Client: The target is a DUF4142 domain-containing protein, possibly just one domain of it. The site is mostly helical, with small contributions from loops, and the binder is a nanobody.

Target sequence: MNRFAPLLLATSLGLLAACHSGMSNRDYLHENVASWNGTVSMVEQWTNGPNGESFHASLQDGKSMQQHRFGLKNAHKEIADRLVFVQQFTHGKDADALHQNLLDSLKSTEHMFAVMEQLAALPDGYSEEQVTPLLQTLDEAVTRMDEDMQTLSDAQDAFAKAHRIHLQTTG

Starting nanobody: EVKLVESGGGLVQPGGSLRLSCAASGSVIPLYSMGWYRQTPGKQRDLVADISISDRTNYGDSVKGRFTISRDNTKNTVYLQMNSLKPEDTAVYYCYGRIFGAEPYWGQGTQVTVSS

The predicted pose of the binder on its target:
Amino acid sequence: MNRFAPLLLATSLGLLAACHSGMSNRDYLHENVASWNGTVSMVEQWTNGPNGESFHASLQDGKSMQQHRFGLKNAHKEIADRLVFVQQFTHGKDADALHQNLLDSLKSTEHMFAVMEQLAALPDGYSEEQVTPLLQTLDEAVTRMDEDMQTLSDAQDAFAKAHRIHLQTTG
Amino acid sequence: EVKLVESGGGLVQPGGSLRLSCAASGSVIPLYSMGWYRQTPGKQRDLVADISISDRTNYGDSVKGRFTISRDNTKNTVYLQMNSLKPEDTAVYYCYGRIFGAEPYWGQGTQVTVSS
């Protein structure tokens, strides 16, 4: 359940309102992590999961790339919408860098899906000359996304430790 | 069906050089990444080097500075220049390659032996 209920209760404390505008460090970190974990799940479906396997098979066969257009368009739109949603998060000064890291990770993920969508527009029988520049662009996009993911993961852990916030671990 | 064929292995003296090649066939597209792992008996395969379709490289710590990986996308071929070879470089060297996100394809391996 989203915990972004109206923050109007904080306005009754004028001193706090003047110095503090946003979610607590604990609440922000939880929303930051939740927003990113949902994104990772979608990325994994298109890189390591059944969608990714089907996408790779089409690339290998040189045909049927266009069957992936709808799914990739939806994935691209979902990340773009998440980016808009996350941009509206309010946070304290201590979370400035962590917030920027989340935004950067979402932007690089959006770009990766945009490039995959371009690959899905290739006509059957595309040539090596048509596909290779797009694959090189995809490689660069995935590399940037992986770097941003690592930076964000490290920043989340450091923020949790600095503020004594428990992160729920996976498995 | 993608197939990887290695060449260039053999016996060399310490301090010598070898150049390994690996050609991929059966793919309409250049492989997204290509590289080399090596394995000694009883151990897991260790990364030697890999290179992306954009020529981004990654090296294992023990070979950095001595080995150089490169690729020719038009031939779908990866090369490993191995200089300043040491006895501990003795292993079976496996070429690998992959399409974006898929499981790797592996070559059959080529023996490199560094000994006096």
């Amino acid at each position: 359940m989203n915990r972004f209920a109206p923050l109007l209760l904080a306005t009754s404390l004028g001193l706090l309102a003047a110095c503090h505008s946003g979610m607590s460090n604990r609440d922000y970190l939880h929303e930051n992590v939740a927003s990113w974990n949902g994104t990772v799940s979608m990325v994994e479906q298109w890189t390591n999961g059944p969608n990714g396997e089907s996408f790779h098979a089409s690339l290998q066969d040189g045909k049927s790339m266009q069957q992936h257009r709808f799914g990739l368009k939806n994935a691209h739109k979902e990340i773009a919408d998440r980016l808009v949603f996350v941009q509206q998060f309010t946070h304290g000064k201590d979370a400035d860098a962590l917030h920027q890291n989340l935004l950067d990770s979402l932007k690089s993920t959006e770009h990766m899906f945009a490039v995959m969508e371009q690959l899905a527009a290739l006509p059957d029988g595309y040539s090596e000359e048509q596909v290779t520049p797009l694959l090189q662009t995809l490689d660069e996009a995935v590399t940037r996304m992986d770097e941003d993911m690592q930076t964000l993961s490290d920043a989340q852990d450091a923020f949790a430790k600095a503020h004594r916030i428990h992160l729920q671990t996976t498995g | 069906e993608v197939k990887l064929v290695e060449s260039g292995g053999g016996l060399v003296q310490p301090g010598g050089s070898l150049r390994l090649s690996c050609a991929a066939s059966g793919s309409v597209i250049p492989l997204y990444s290509m590289g080399w792992y090596r394995q000694t008996p009883g151990k897991q395969r260790d990364l030697v080097a890999d290179i992306s379709i954009s020529d981004r490289t990654n090296y294992g710590d023990s070979v950095k500075g001595r080995f150089t990986i490169s690729r020719d996308n038009t031939k779908n071929t990866v090369y490993l220049q191995m200089n300043s070879l040491k006895p501990e470089d003795t292993a079976v060297y496996y070429c690998y390659g992959r399409i974006f996100g898929a499981e790797p394809y592996w070559g059959q391996g080529t023996q490199v032996t560094v000994s006096s």

Consultant: Every structure and binding effect here is computed, not measured. Numbering runs sequentially along each chain, without an antibody scheme. Each design is compared with the baseline, the best so far.

Client: What does V28R do? The binder's Val28, in CDR1, rests against the target's Gln60.

Consultant: The model rates it more likely to bind, so it becomes the baseline. Arg28 touches the target's Gln60, Asp61 and Gly62 and hydrogen-bonds to the Tyr126 backbone, though the binder's Ile29 loses contact with Tyr126. Arginine's reach and donor groups probably suit this polar edge.

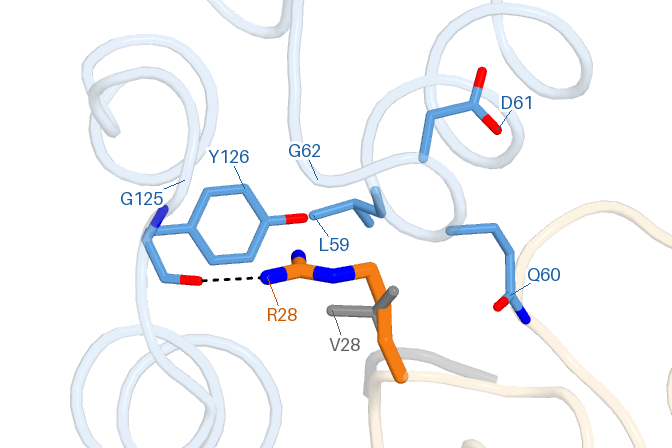
V28R near the target's Gln60, Asp61, Gly62 and Tyr126, with the old side chain gray, the new one orange and target residues blue. Only one of the repeated predictions is pictured each time, with dashes for its possible hydrogen bonds; some don't hold up in repeat predictions, and the text doesn't count them.

Client: And R56Y? In CDR2, the binder's Arg56 makes a salt bridge with the target's Asp139 and a hydrogen bond to Thr143.

Consultant: Binding becomes far less likely, by the model, and no reliable pose emerges. Tyrosine cannot form that salt bridge, which may explain it.

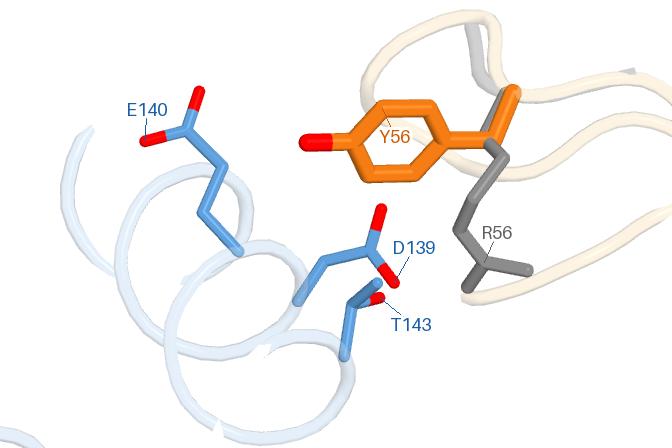
R56Y beside the target's Asp139, Glu140 and Thr143.

Client: What about R56D, replacing that same partner of the target's Asp139 and Thr143?

Consultant: This too is far less likely to bind, and the model cannot place it confidently. Aspartate would put negative charge beside an acidic target surface. Both replacements suggest the positive charge matters.

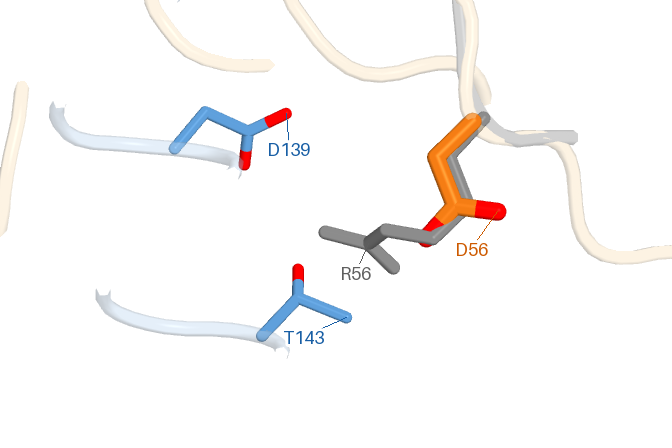
R56D with the target's Asp139 and Thr143.

Client: The binder's Ser52, also in CDR2, hydrogen-bonds to the target's Asp139. How does S52D fare?

Consultant: Its predicted chance of binding falls sharply, leaving no dependable pose. It probably trades a hydrogen-bond donor for repulsion between two carboxylates.

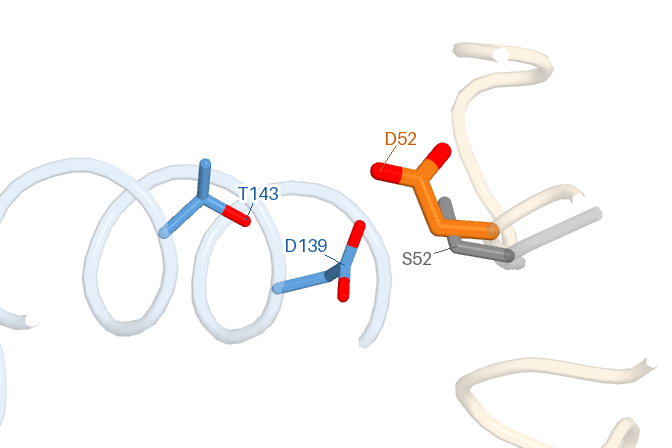
S52D near the target's Asp139 and Thr143.

Client: Suppose Y32F comes with R56P. The binder's Tyr32 lies against the target's Asp139 and bonds to its backbone, while Arg56 holds Asp139 and Thr143.

Consultant: The pair is far less likely to bind, by the model, with no settled pose. Phenylalanine lacks the hydroxyl, and proline removes the charge and constrains the backbone. Their effects cannot be separated.

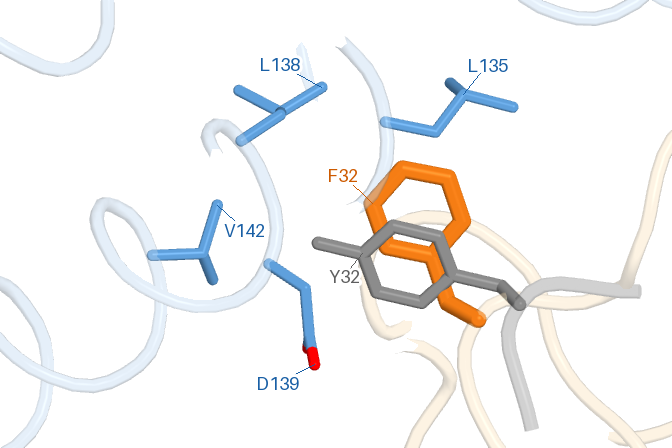
Y32F with the target's Leu138, Asp139 and Val142.

Client: What about R28Y? The binder's Arg28 touches the target's Gln60 through Gly62 and the Tyr126 backbone.

Consultant: The model makes it less likely to bind. Tyr28 still engages that stretch and bonds to the target's Gly125 and Tyr126 backbones. However, the binder's Ser27, Pro30 and Phe100 lose their respective contacts with Gln60, Glu128 and Phe55. The ring may fit locally while shifting the rest of the interface.

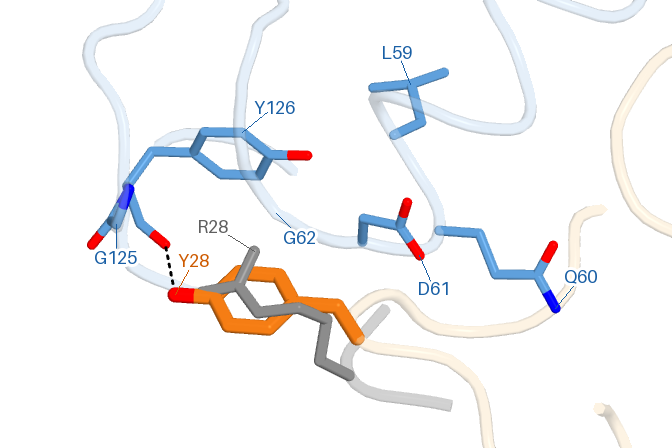
R28Y among the target's Gln60, Asp61, Gly125 and Tyr126.

Client: And R28K, at that same contact with the target's Gln60 through Gly62 and Tyr126?

Consultant: Predicted binding is again less likely. Lys28 finds no lasting contact, and the bond to the target's Gln60 passes from the binder's Ser27 to Tyr105. Charge alone seems insufficient; arginine's broad, flat tip may matter.

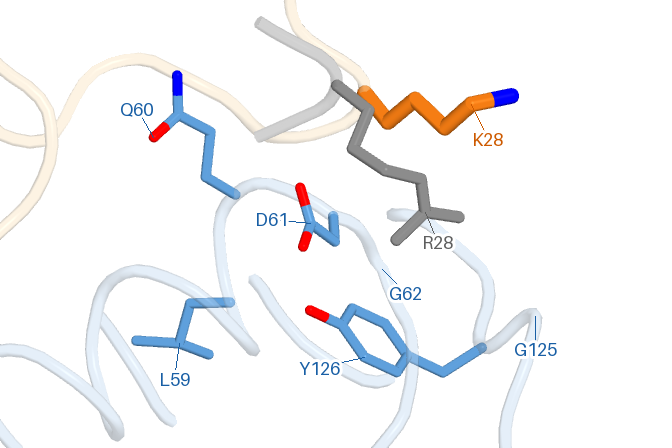
R28K near the target's Gln60, Asp61 and Tyr126.

Client: In CDR2, the binder's Ser54 hydrogen-bonds to the target's Asp139. What happens with S54K?

Consultant: It is far less likely to bind, by the model, and has no trustworthy pose. Despite the acidic surroundings, lysine may be unable to reproduce serine's short-range bond.

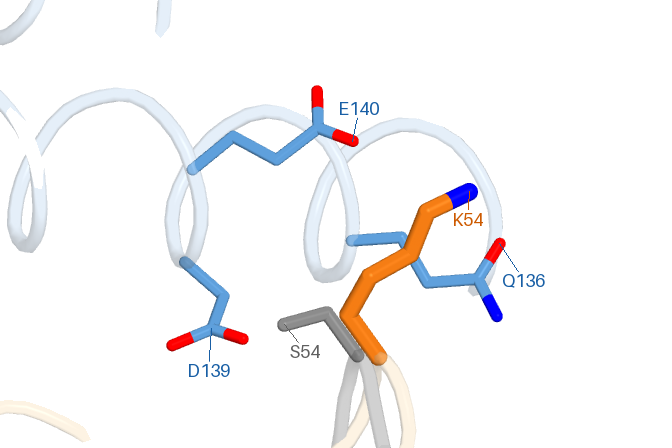
S54K beside the target's Gln136, Asp139 and Glu140.

Client: How about S27A with Y32G? In CDR1, Ser27 bonds to the target's Gln60, and Tyr32 rests on Asp139 and bonds to its backbone.

Consultant: Together they lower the modelled likelihood of binding. Ala27 only grazes the target's Gln60, Gly32 makes no stable contact, and the binder's Arg28 loses its bond to Tyr126. Either smaller residue could be responsible.

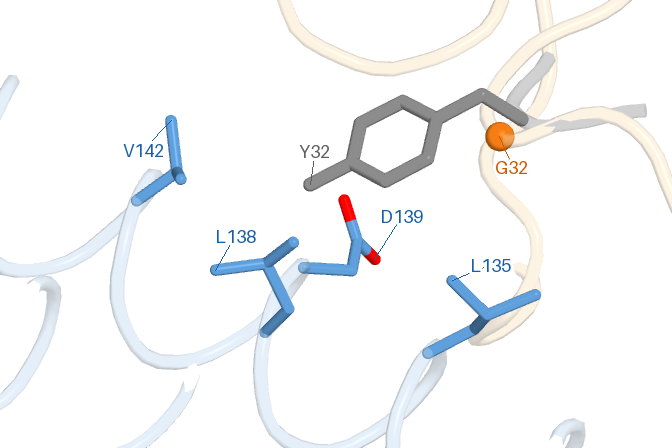
Y32G near the target's Leu138, Asp139 and Val142.

Client: And S54P with G101F? The binder's Ser54 bonds to the target's Asp139, while Gly101, in CDR3, just brushes Thr47 and Glu53.

Consultant: The model finds this far less likely to bind and offers no convincing pose. Proline cannot donate serine's hydrogen bond, but the pairing leaves each substitution's share unknown.

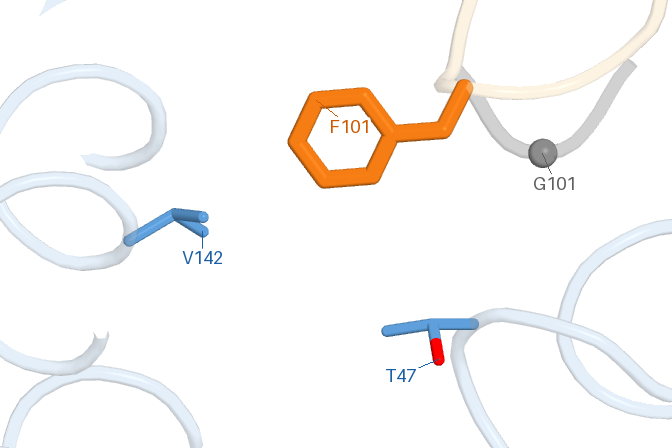
G101F laid onto the earlier design's pose, with the target's Thr47 and Val142.

Client: What about S54Y with G101R, again changing the serine on the target's Asp139 and the glycine near Thr47 and Glu53?

Consultant: Binding is predicted to be much less likely, with the pose uncertain. Both side chains grow considerably, so either might crowd the interface.

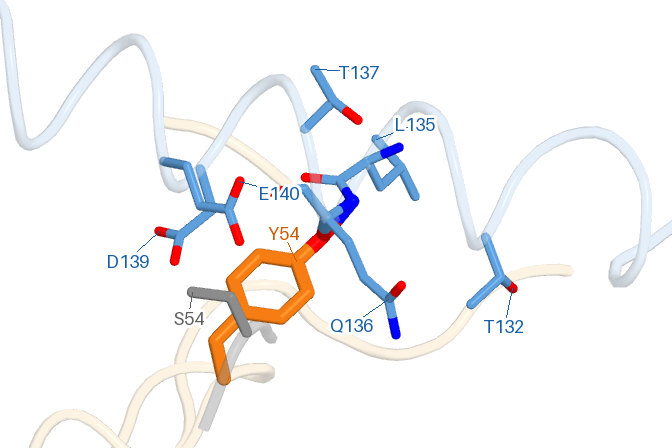
S54Y near the target's Gln136, Asp139 and Glu140.

Client: Take S54T alone, at the binder serine that bonds to the target's Asp139.

Consultant: Even this is far less likely to bind, by the model, which finds no firm pose. Threonine keeps a hydroxyl, but its extra methyl may disturb the loop or the bond's geometry.

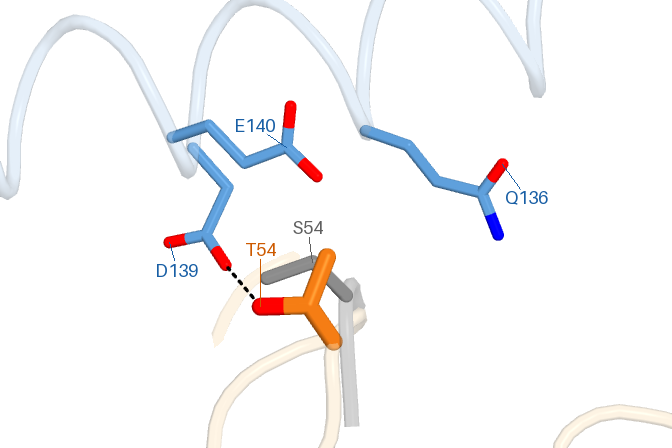
S54T with the target's Gln136, Asp139 and Glu140.

Client: What does R28E do where the binder's arginine meets the target's Gln60 through Gly62 and Tyr126?

Consultant: The modelled chance of binding drops. Glu28 hardly reaches the target's Gln60, while the binder's Ser27 loses Gln60 and Ile29 loses Leu135. Glutamate cannot donate arginine's hydrogen bond and may be repelled by the target's Asp61.

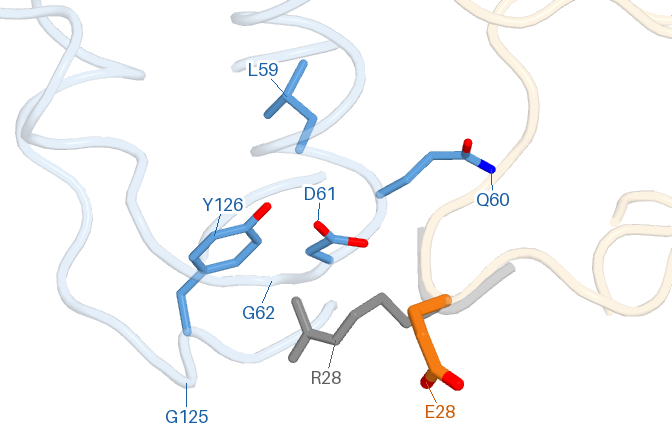
R28E near the target's Gln60, Asp61 and Tyr126.

Client: And S54N, again replacing the serine bonded to the target's Asp139?

Consultant: It is about as likely to bind, by the model, so the baseline stays. Asn54 keeps that bond and adds one to the target's Gln136 backbone, while the binder's Gly26 replaces Ser27 in bonding to Gln60. The position seems to suit a compact donor without threonine's branch beside the backbone.

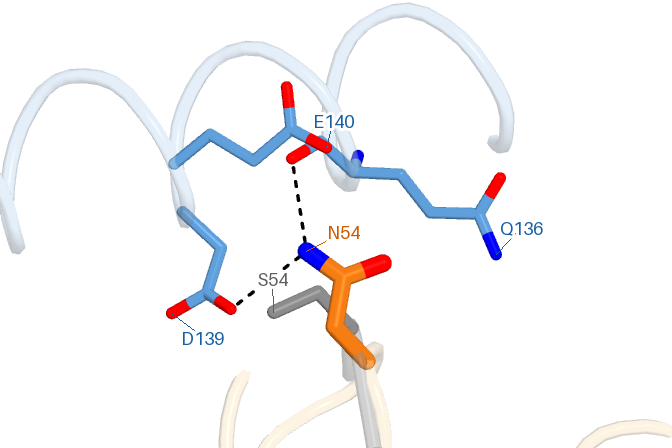
S54N beside the target's Gln136, Asp139 and Glu140.

Client: How does N58K with G101F fare? The binder's Asn58, in CDR2, has no consistent target contact, and Gly101 skims the target's Thr47 and Glu53.

Consultant: This design is more likely to bind, by the model, and both substitutions enter the baseline. Phe101 settles against the target's Thr47 and Val142, and the binder's Phe100 gains contact with His56 and Leu59, though Ser27 loses Gln60 and Ile29 loses Leu135. The ring plausibly covers exposed nonpolar surface. Lys58 makes no steady contact but could complement the target's acidity, so neither gets sole credit. The result also points to proline as the problem in S54P with G101F.

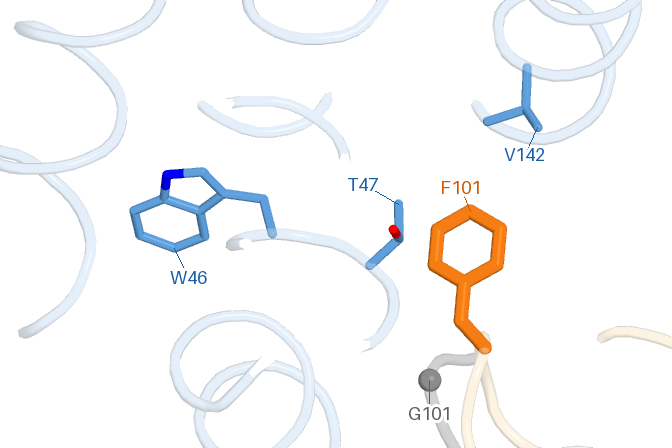
G101F with the target's Trp46, Thr47 and Val142.

Client: What about I29T? In CDR1, the binder's Ile29 now touches the target's Val131.

Consultant: The model judges it more likely to bind, and it is kept. Thr29 retains the target's Val131, touches Leu59, and hydrogen-bonds to Tyr126 and the Leu59 backbone. The binder's Val2, Gly26 and Arg28 gain contacts with Gln60, while Phe100 loses Leu59. Threonine probably suits this mixed patch by offering both a methyl and a hydroxyl.

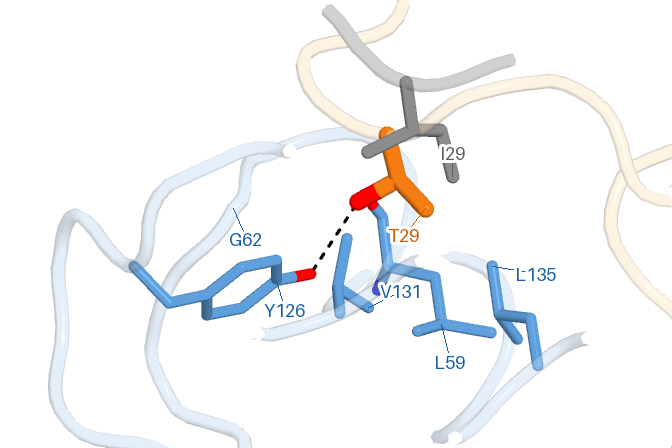
I29T among the target's Leu59, Tyr126 and Val131.

Client: Which design is best overall?

Consultant: The one carrying V28R, I29T, N58K and G101F. By the model, it is far more likely to bind than the start, and its interface is confidently predicted.

Final nanobody: EVKLVESGGGLVQPGGSLRLSCAASGSRTPLYSMGWYRQTPGKQRDLVADISISDRTKYGDSVKGRFTISRDNTKNTVYLQMNSLKPEDTAVYYCYGRIFFAEPYWGQGTQVTVSS

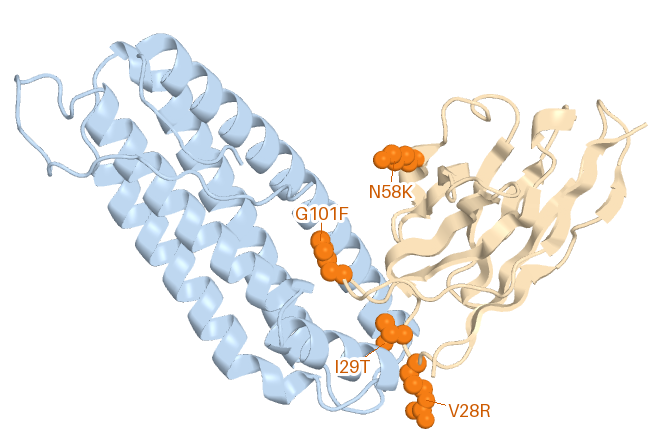
The final complex, with the target pale blue, the binder pale orange and side chains that differ from the start as orange spheres.

Client: So what does this target want from a binder?

Consultant: The predictions favor hydrogen-bond donors around the target's Asp139: the binder's Tyr32, Ser52, serine or asparagine at 54, and positively charged Arg56. In CDR1, they favor arginine at 28 beside the target's Gln60 through Gly62, and small, polar threonine at 29 between Leu59, Tyr126 and Val131.

The best model also has nonpolar packing, with the binder's Ile53 on the target's Leu135, Ile99 on Leu59, Phe100 on Met116 and Leu138, and Phe101 on Thr47 and Val142. Of these, only position 101 is varied, and its gain comes together with Lys58.

The predictions argue against acidic residues at binder positions 28, 52 and 56, against losing Arg56, and against long or beta-branched side chains at 54.